An antibody Fv against muconolactone Delta-isomerase

The starting design is an antibody Fv that sits across a helix and the neighbouring loops of muconolactone Delta-isomerase from Ornithinimicrobium. All structures and changes in binding described here come from computation, not experiment.

Target sequence: MLYMVRMQVNLPPDLDPDLRERLVAAEKEYSQGLQREGKIAGIWRVSGQFANYCLFDVADHEELHACVSGLPMFGWISTQVEALSRHPNAIG

Starting design: VH: EVTLKESGPALVKPTQTLTLTCTFSGFPLNKYAEAIGWIRQPPGKALEWLANIDSDDKKHYNPSLKNRLTISKDTSKNQVVLTMTNMDPVDTATYYCARIFFYYVDVWGQGTMVTVSS VL: DIQMTQSPSSLSASVGDRVTITCLASEDIYKFLAWYQQKPGKAPKLLIYAAAKLQSGVPSRFSGSGSGTDYTLTISSLQPEDFATYYCQQYYKSSTTFGGGTKVEIK

Here is the predicted structure of the unmutated complex.
């Protein structure tokens, strides 16, 4: 099942630079892991914002929640989730 | 399996220097947010953070104790060493080695009791 | 230093009770808060990080909430194995600090 998730990152501006660097690195490693497992089918920067669209390909909403709530930055991310259905005009 | 084991003297005399060694296994201490730290707990009292050392050799010390503490690591031996100078009976506590993620503790050692008395 | 004030310092409760423990930070810690359980003679155990994220293997009766300076740990239905001392910790700054602890005792 496909889910498009918009993620807005809300880290505090005065966050310890060391802690910020480590969170960013941890988030990158985690999200790249999900891409290698095929659970993230695509990830894009919202141009000009500390935000992304992430296309999840997972079994159901329970697996989606497990993946999203496992993000190192989850406590500082605002999410909007849209479940996607197959479009009749899709090729394939 | 992740393990941490504290070793060092159980008894130290006032004014002496305490040296504690933490031997860790089950992780390489080379990841983005991993650190090894030391936390102590006087008998019947709350936890007190002492020091952390990360994979990049960056060190953080409790400001109230910084003049007495030195932390170092030898990743070839999987060891982290804490040195605390000028020990006093008020420093009697259980000393824990800990694996630190983002400054919180995800794995604790079993702890070692250090008594400071004459 | 960010000071962490836990309340109550101790409480008595019965099996099945809902227990709430609070932790107040002296300044905004932006949900960089962890909770630990410690049983007598044992090392502490991580329960919750990022204010509300349950550590793997921790029962779902434990939950954390809060933001800004005010945080809570809730045990929805107290079990015999939950009688312990609980500590909060801010990790917003590298000079991390713990609360004074809350001892939960059998009534």

Residues are numbered sequentially along each chain. Those of the Fv are marked heavy or light, and unmarked ones belong to the target. Heavy F102 lies against L19, R22, L23 and A26 on the helix, with heavy Y32 at A25 and A26. Heavy D54 and heavy K58 form salt bridges with R22 and D18 respectively, and heavy Y103 hydrogen-bonds to D16. Light F32 sits among P12, L15, L19, L23 and W76, flanked by light Y30, light A50 and light Y92, while light K53 reaches the backbone of S69.

The mutant heavy D54F ranks far better than the start and becomes the incumbent, the design on which further mutations are made. The salt bridge to R22 gives way to a ring resting against that arginine. Heavy K58 loses its bridge to D18, but heavy Y103 gains a hydrogen bond to D18 and contact with L19, and heavy Y32 bonds to E21. Arginine pairs well with aromatic faces, and such packing may be worth more here than an ion pair competing with water.

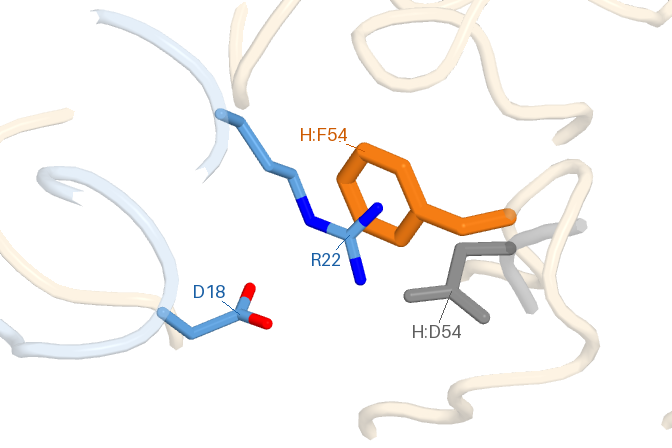
Heavy D54F is shown with D18 and R22, the old side chain in gray, the new one in orange and the target residues in blue. Each close-up shows one of several predicted models, with close polar atoms joined by dashes; only those that persist from model to model count as bonds in the text.

Light F32Y comes out far behind in the prediction. The ring keeps L15, L19, L23 and W76 but loses P12, and light A50 parts from W76. The added hydroxyl probably finds neither room nor a partner in this hydrophobic cluster.

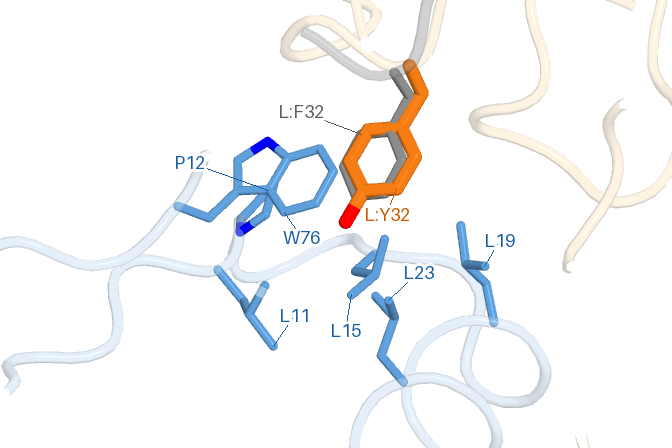
Light F32Y is shown among P12, L15, L19, L23 and W76.

The pair light K53Y/Y92W ranks far worse. Light Y53 trades the hydrogen bond to the S69 backbone for packing against F74 and G75, while light W92 keeps P12 and L15 and adds D14. The lost bond or the extra bulk could be responsible, and the pair does not separate them.

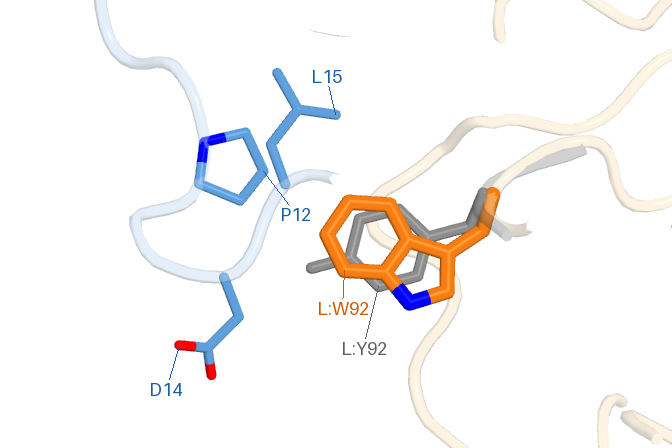
Light Y92W is shown beside P12, D14 and L15.

Heavy F54W with light Y91F is expected to hurt. The indole still lies against R22, and light 91, only marginally in contact before, now just grazes L19. Heavy K31 gains E29, heavy A33 gains R22, and heavy K58 recovers its bridge to D18, so the contacts do not explain the decline.

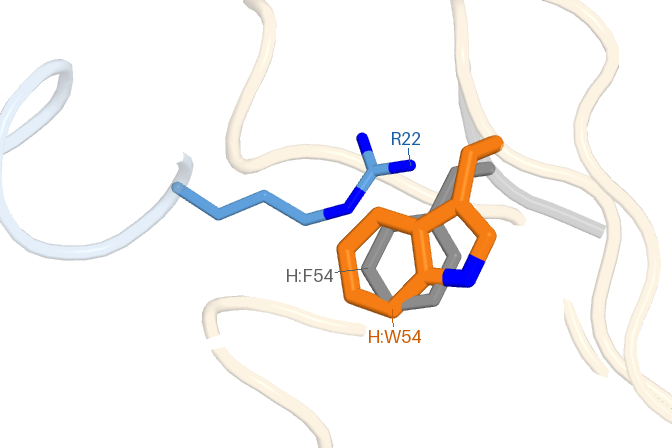
Heavy F54W is shown against R22.

Heavy A33G/F54L ranks far worse than the incumbent. Beforehand, heavy A33 lightly brushes R22 and A26 and heavy F54 rests on R22; the mutant cannot be placed reliably on the target, so its contacts are unknown. A more flexible loop and the missing ring are both possible causes.

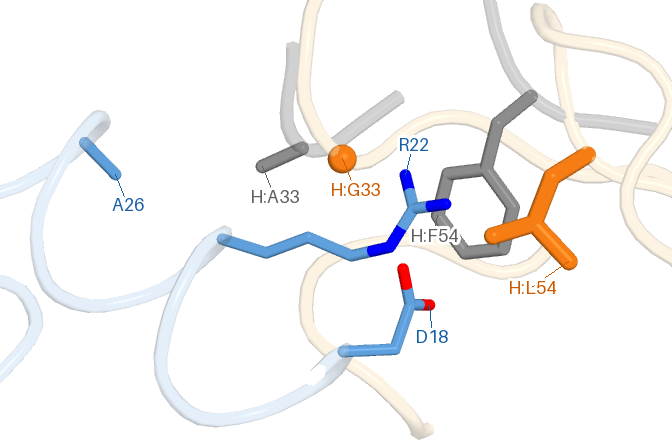
Heavy A33G/F54L is shown with D18, R22 and A26.

Combining heavy Y103F with light F32S puts the design far behind in the prediction. Heavy F103 keeps L19 but lacks the hydroxyl for bonding to D16 and D18. Light S32 retains only a glancing contact with W76 where phenylalanine met the whole cluster. Either loss could matter.

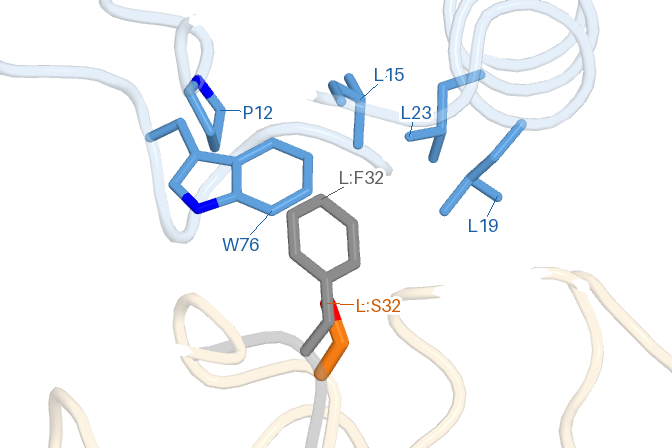
Light F32S is shown among P12, L15, L19, L23 and W76.

Heavy Y103V with light Y30I ranks worse. Light I30 preserves both the P12 packing and the backbone hydrogen bond to W76. Heavy V103 still meets L19 but gives up D16 and D18, and light F32 slips off L19. These losses may outweigh gains such as a bond from heavy H60 to D18.

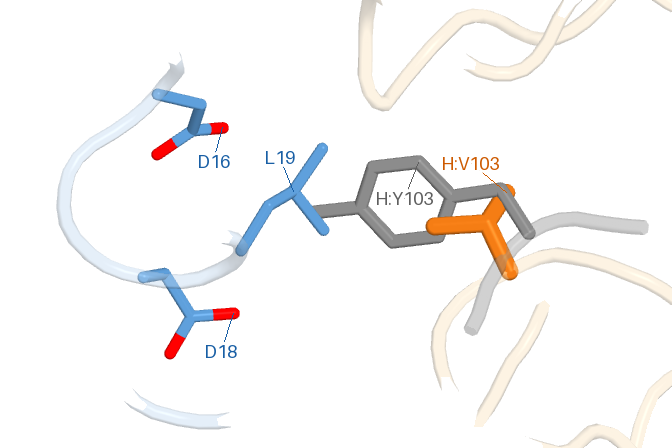
Heavy Y103V is shown near D16, D18 and L19.

Light F32W is expected to hurt greatly. The larger ring reaches L19, L23 and W76 but no longer P12 or L15. Light Y30 loses its backbone bond to W76, light A50 its packing there, and heavy Y103 its bond to D16, which suggests that the indole displaces its surroundings.

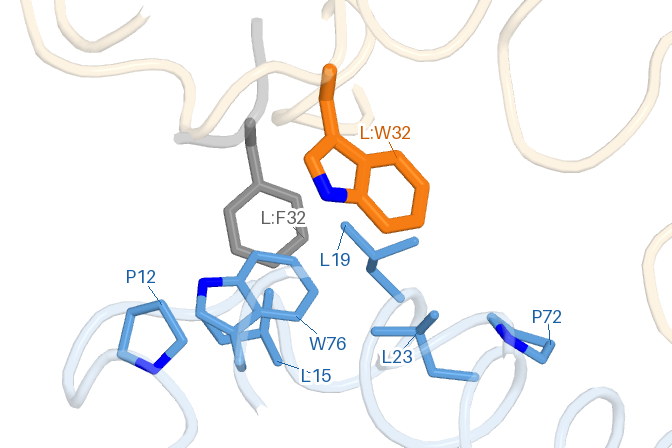
Light F32W is shown with P12, L15, L19, L23, P72 and W76.

Heavy Y32L with light Y30H comes out ahead in the prediction, and both mutations pass into the incumbent. Heavy L32 gives up a hydrogen bond to E21 but keeps the packing along E21, R22 and A25 and the backbone bond to R22. Light H30 holds P12 and W76 just as tyrosine did, and heavy K31 gains contact with E29. Neither site appears to need tyrosine, although such similar contacts leave the source of the gain unclear.

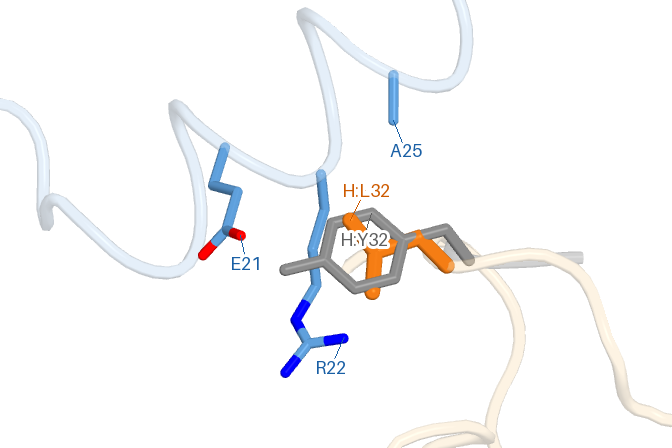
Heavy Y32L is shown alongside E21, R22 and A25.

Light F32E ranks far worse than this new incumbent. Of the hydrophobic cluster, the glutamate touches only W76, and light H30 loses its backbone bond to that residue. A carboxylate is costly to strip of water, and these nonpolar neighbours probably offer little in return.

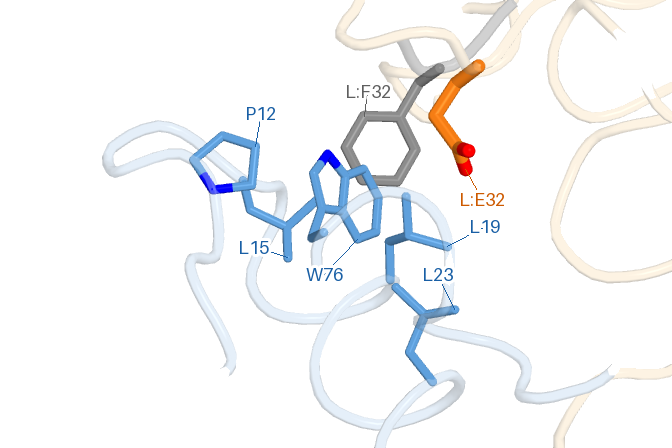
Light F32E is shown among P12, L15, L19, L23 and W76.

With light Y92R, the design comes out behind in the prediction. Arginine turns the hydrogen bond with D14 into a salt bridge and keeps L15, but it loses P12. The charge pair apparently does not repay the loss of a ring against proline.

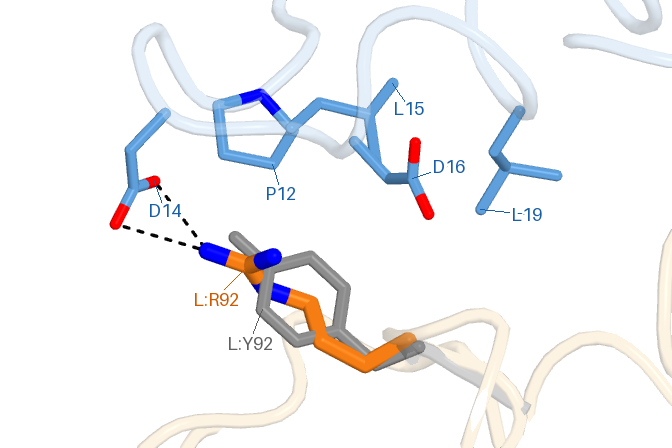
Light Y92R is shown beside P12, D14 and L15.

Light Y92F ranks about level, and the incumbent keeps its tyrosine. Phenylalanine cannot hydrogen-bond to D14, yet it packs against P12, D14 and L15. Read beside the arginine mutant, this suggests that the ring matters more than the polar link.

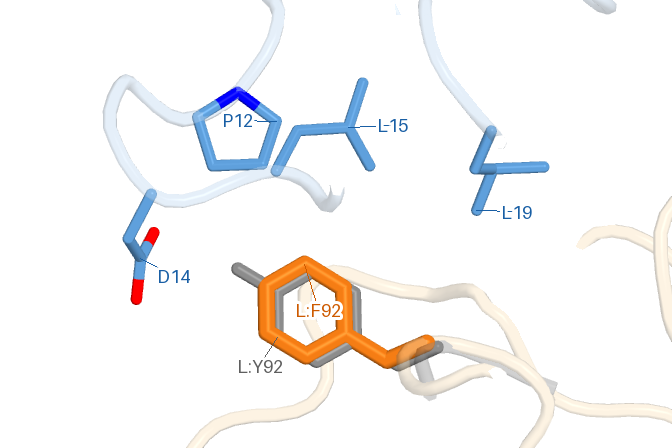
Light Y92F is shown with P12, D14, L15 and L19.

Heavy Y103H with light H30Y ranks worse. The restored light Y30 makes the same contacts as histidine. Heavy H103, however, only skims D18 and L19, where tyrosine bonded to D16 and D18 and leaned on L19. Its shorter reach is a plausible cause, though the reversion may contribute.

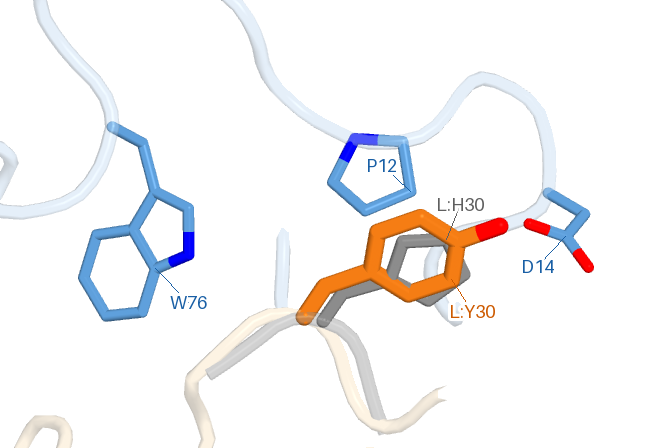
Light H30Y is shown near P12, D14 and W76.

The prediction places light F32W/S94I far behind. Light I94 packs against D16, which serine scarcely reached, but light W32 again loses P12, and heavy Y103 its bond to D16. Since this tryptophan also fares badly alone, it is the likelier cause, and the isoleucine does not rescue it.

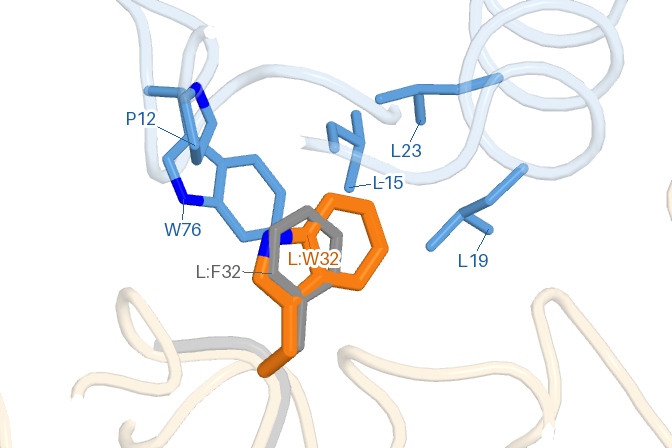
Light F32W is shown among P12, L15, L19, L23 and W76.

Heavy K31R is expected to make little difference and is not carried forward. Lysine and arginine both lie against E29 and form a salt bridge with it, so either long cationic side chain seems to serve.

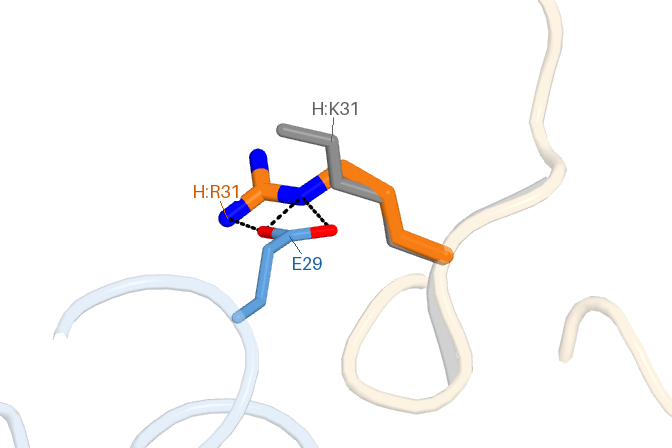
Heavy K31R is shown with E29.

Heavy F102L with light K53R is expected to help, and this mutant becomes the incumbent. Where lysine bonded only to the S69 backbone, light R53 bonds to the backbones of S69, G70 and L71 and rests against G70. A guanidinium group is well suited to such a run of carbonyls. Heavy L102 keeps L19, R22 and L23, leaving A26 to heavy F101. Heavy A33 replaces heavy L32 in packing against R22, and heavy Y103 lets go of D16. The added backbone bonds are an attractive explanation, but neither mutation is tested alone.

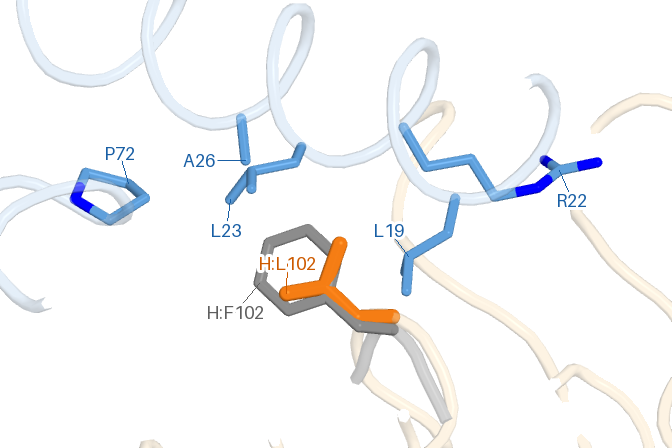
Heavy F102L is shown with L19, R22, L23, A26 and P72.

Heavy F54E with light F32M ranks far worse. Heavy E54 forms a salt bridge with R22 but brings its negative charge close to D18. Light M32 holds L23 and W76 while losing P12, L15 and L19. Both charge repulsion and thinner packing may contribute, in keeping with the single mutants at these positions.

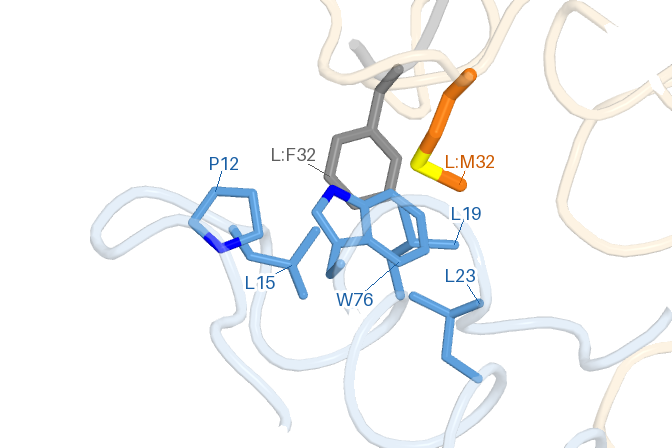
Light F32M is shown among P12, L15, L19, L23 and W76.

Light R53G/Y91N comes out far behind in the prediction. Glycine makes no lasting contact with the target, so the bonds to S69, G70 and L71 disappear. Light 91 remains peripheral, and heavy Y103 loses a bond to the L19 backbone. The missing arginine is the most visible explanation, although asparagine could also unsettle the Fv itself.

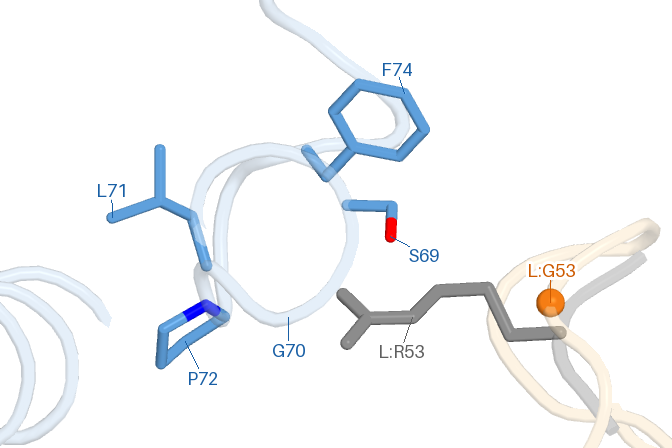
Light R53G is shown near S69, G70, L71, P72 and F74.

The best design of the series carries heavy Y32L/D54F/F102L and light Y30H/K53R. It ranks far better than the start, and its interface is predicted with confidence.

Final design: VH: EVTLKESGPALVKPTQTLTLTCTFSGFPLNKLAEAIGWIRQPPGKALEWLANIFSDDKKHYNPSLKNRLTISKDTSKNQVVLTMTNMDPVDTATYYCARIFLYYVDVWGQGTMVTVSS VL: DIQMTQSPSSLSASVGDRVTITCLASEDIHKFLAWYQQKPGKAPKLLIYAAARLQSGVPSRFSGSGSGTDYTLTISSLQPEDFATYYCQQYYKSSTTFGGGTKVEIK

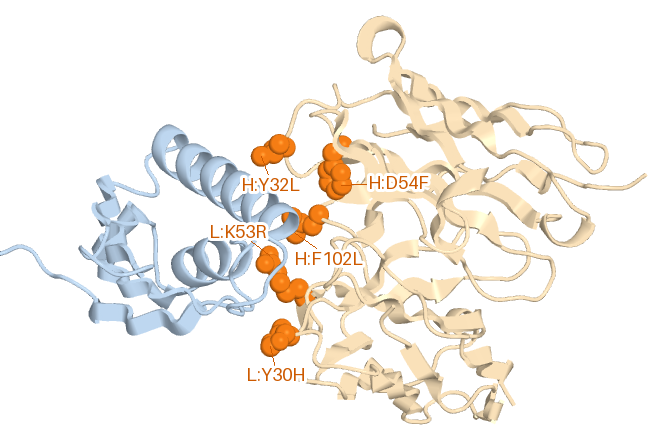
The whole final complex is shown with the target in pale blue, the binder in pale orange and the side chains that differ from the start as orange spheres.

Against this target, the predictions most clearly favor phenylalanine at light 32, fitted among P12, L15, L19, L23 and W76. Tyrosine, tryptophan and glutamate each rank far worse there on their own. At heavy 54 they favor phenylalanine against R22, well ahead of aspartate. With the caution owed to paired mutations, they also favor arginine at light 53 for the backbone from S69 to L71, tyrosine at heavy 103 for D18 and L19, leucines at heavy 32 and heavy 102 along the helix, and histidine at light 30. Light 92 accepts tyrosine or phenylalanine against P12 and L15, and heavy 31 accepts lysine or arginine opposite E29. The changes to avoid are those that alter the size or polarity of the ring in the hydrophobic cluster, or that give up aromatic packing for a salt bridge to R22 or D14.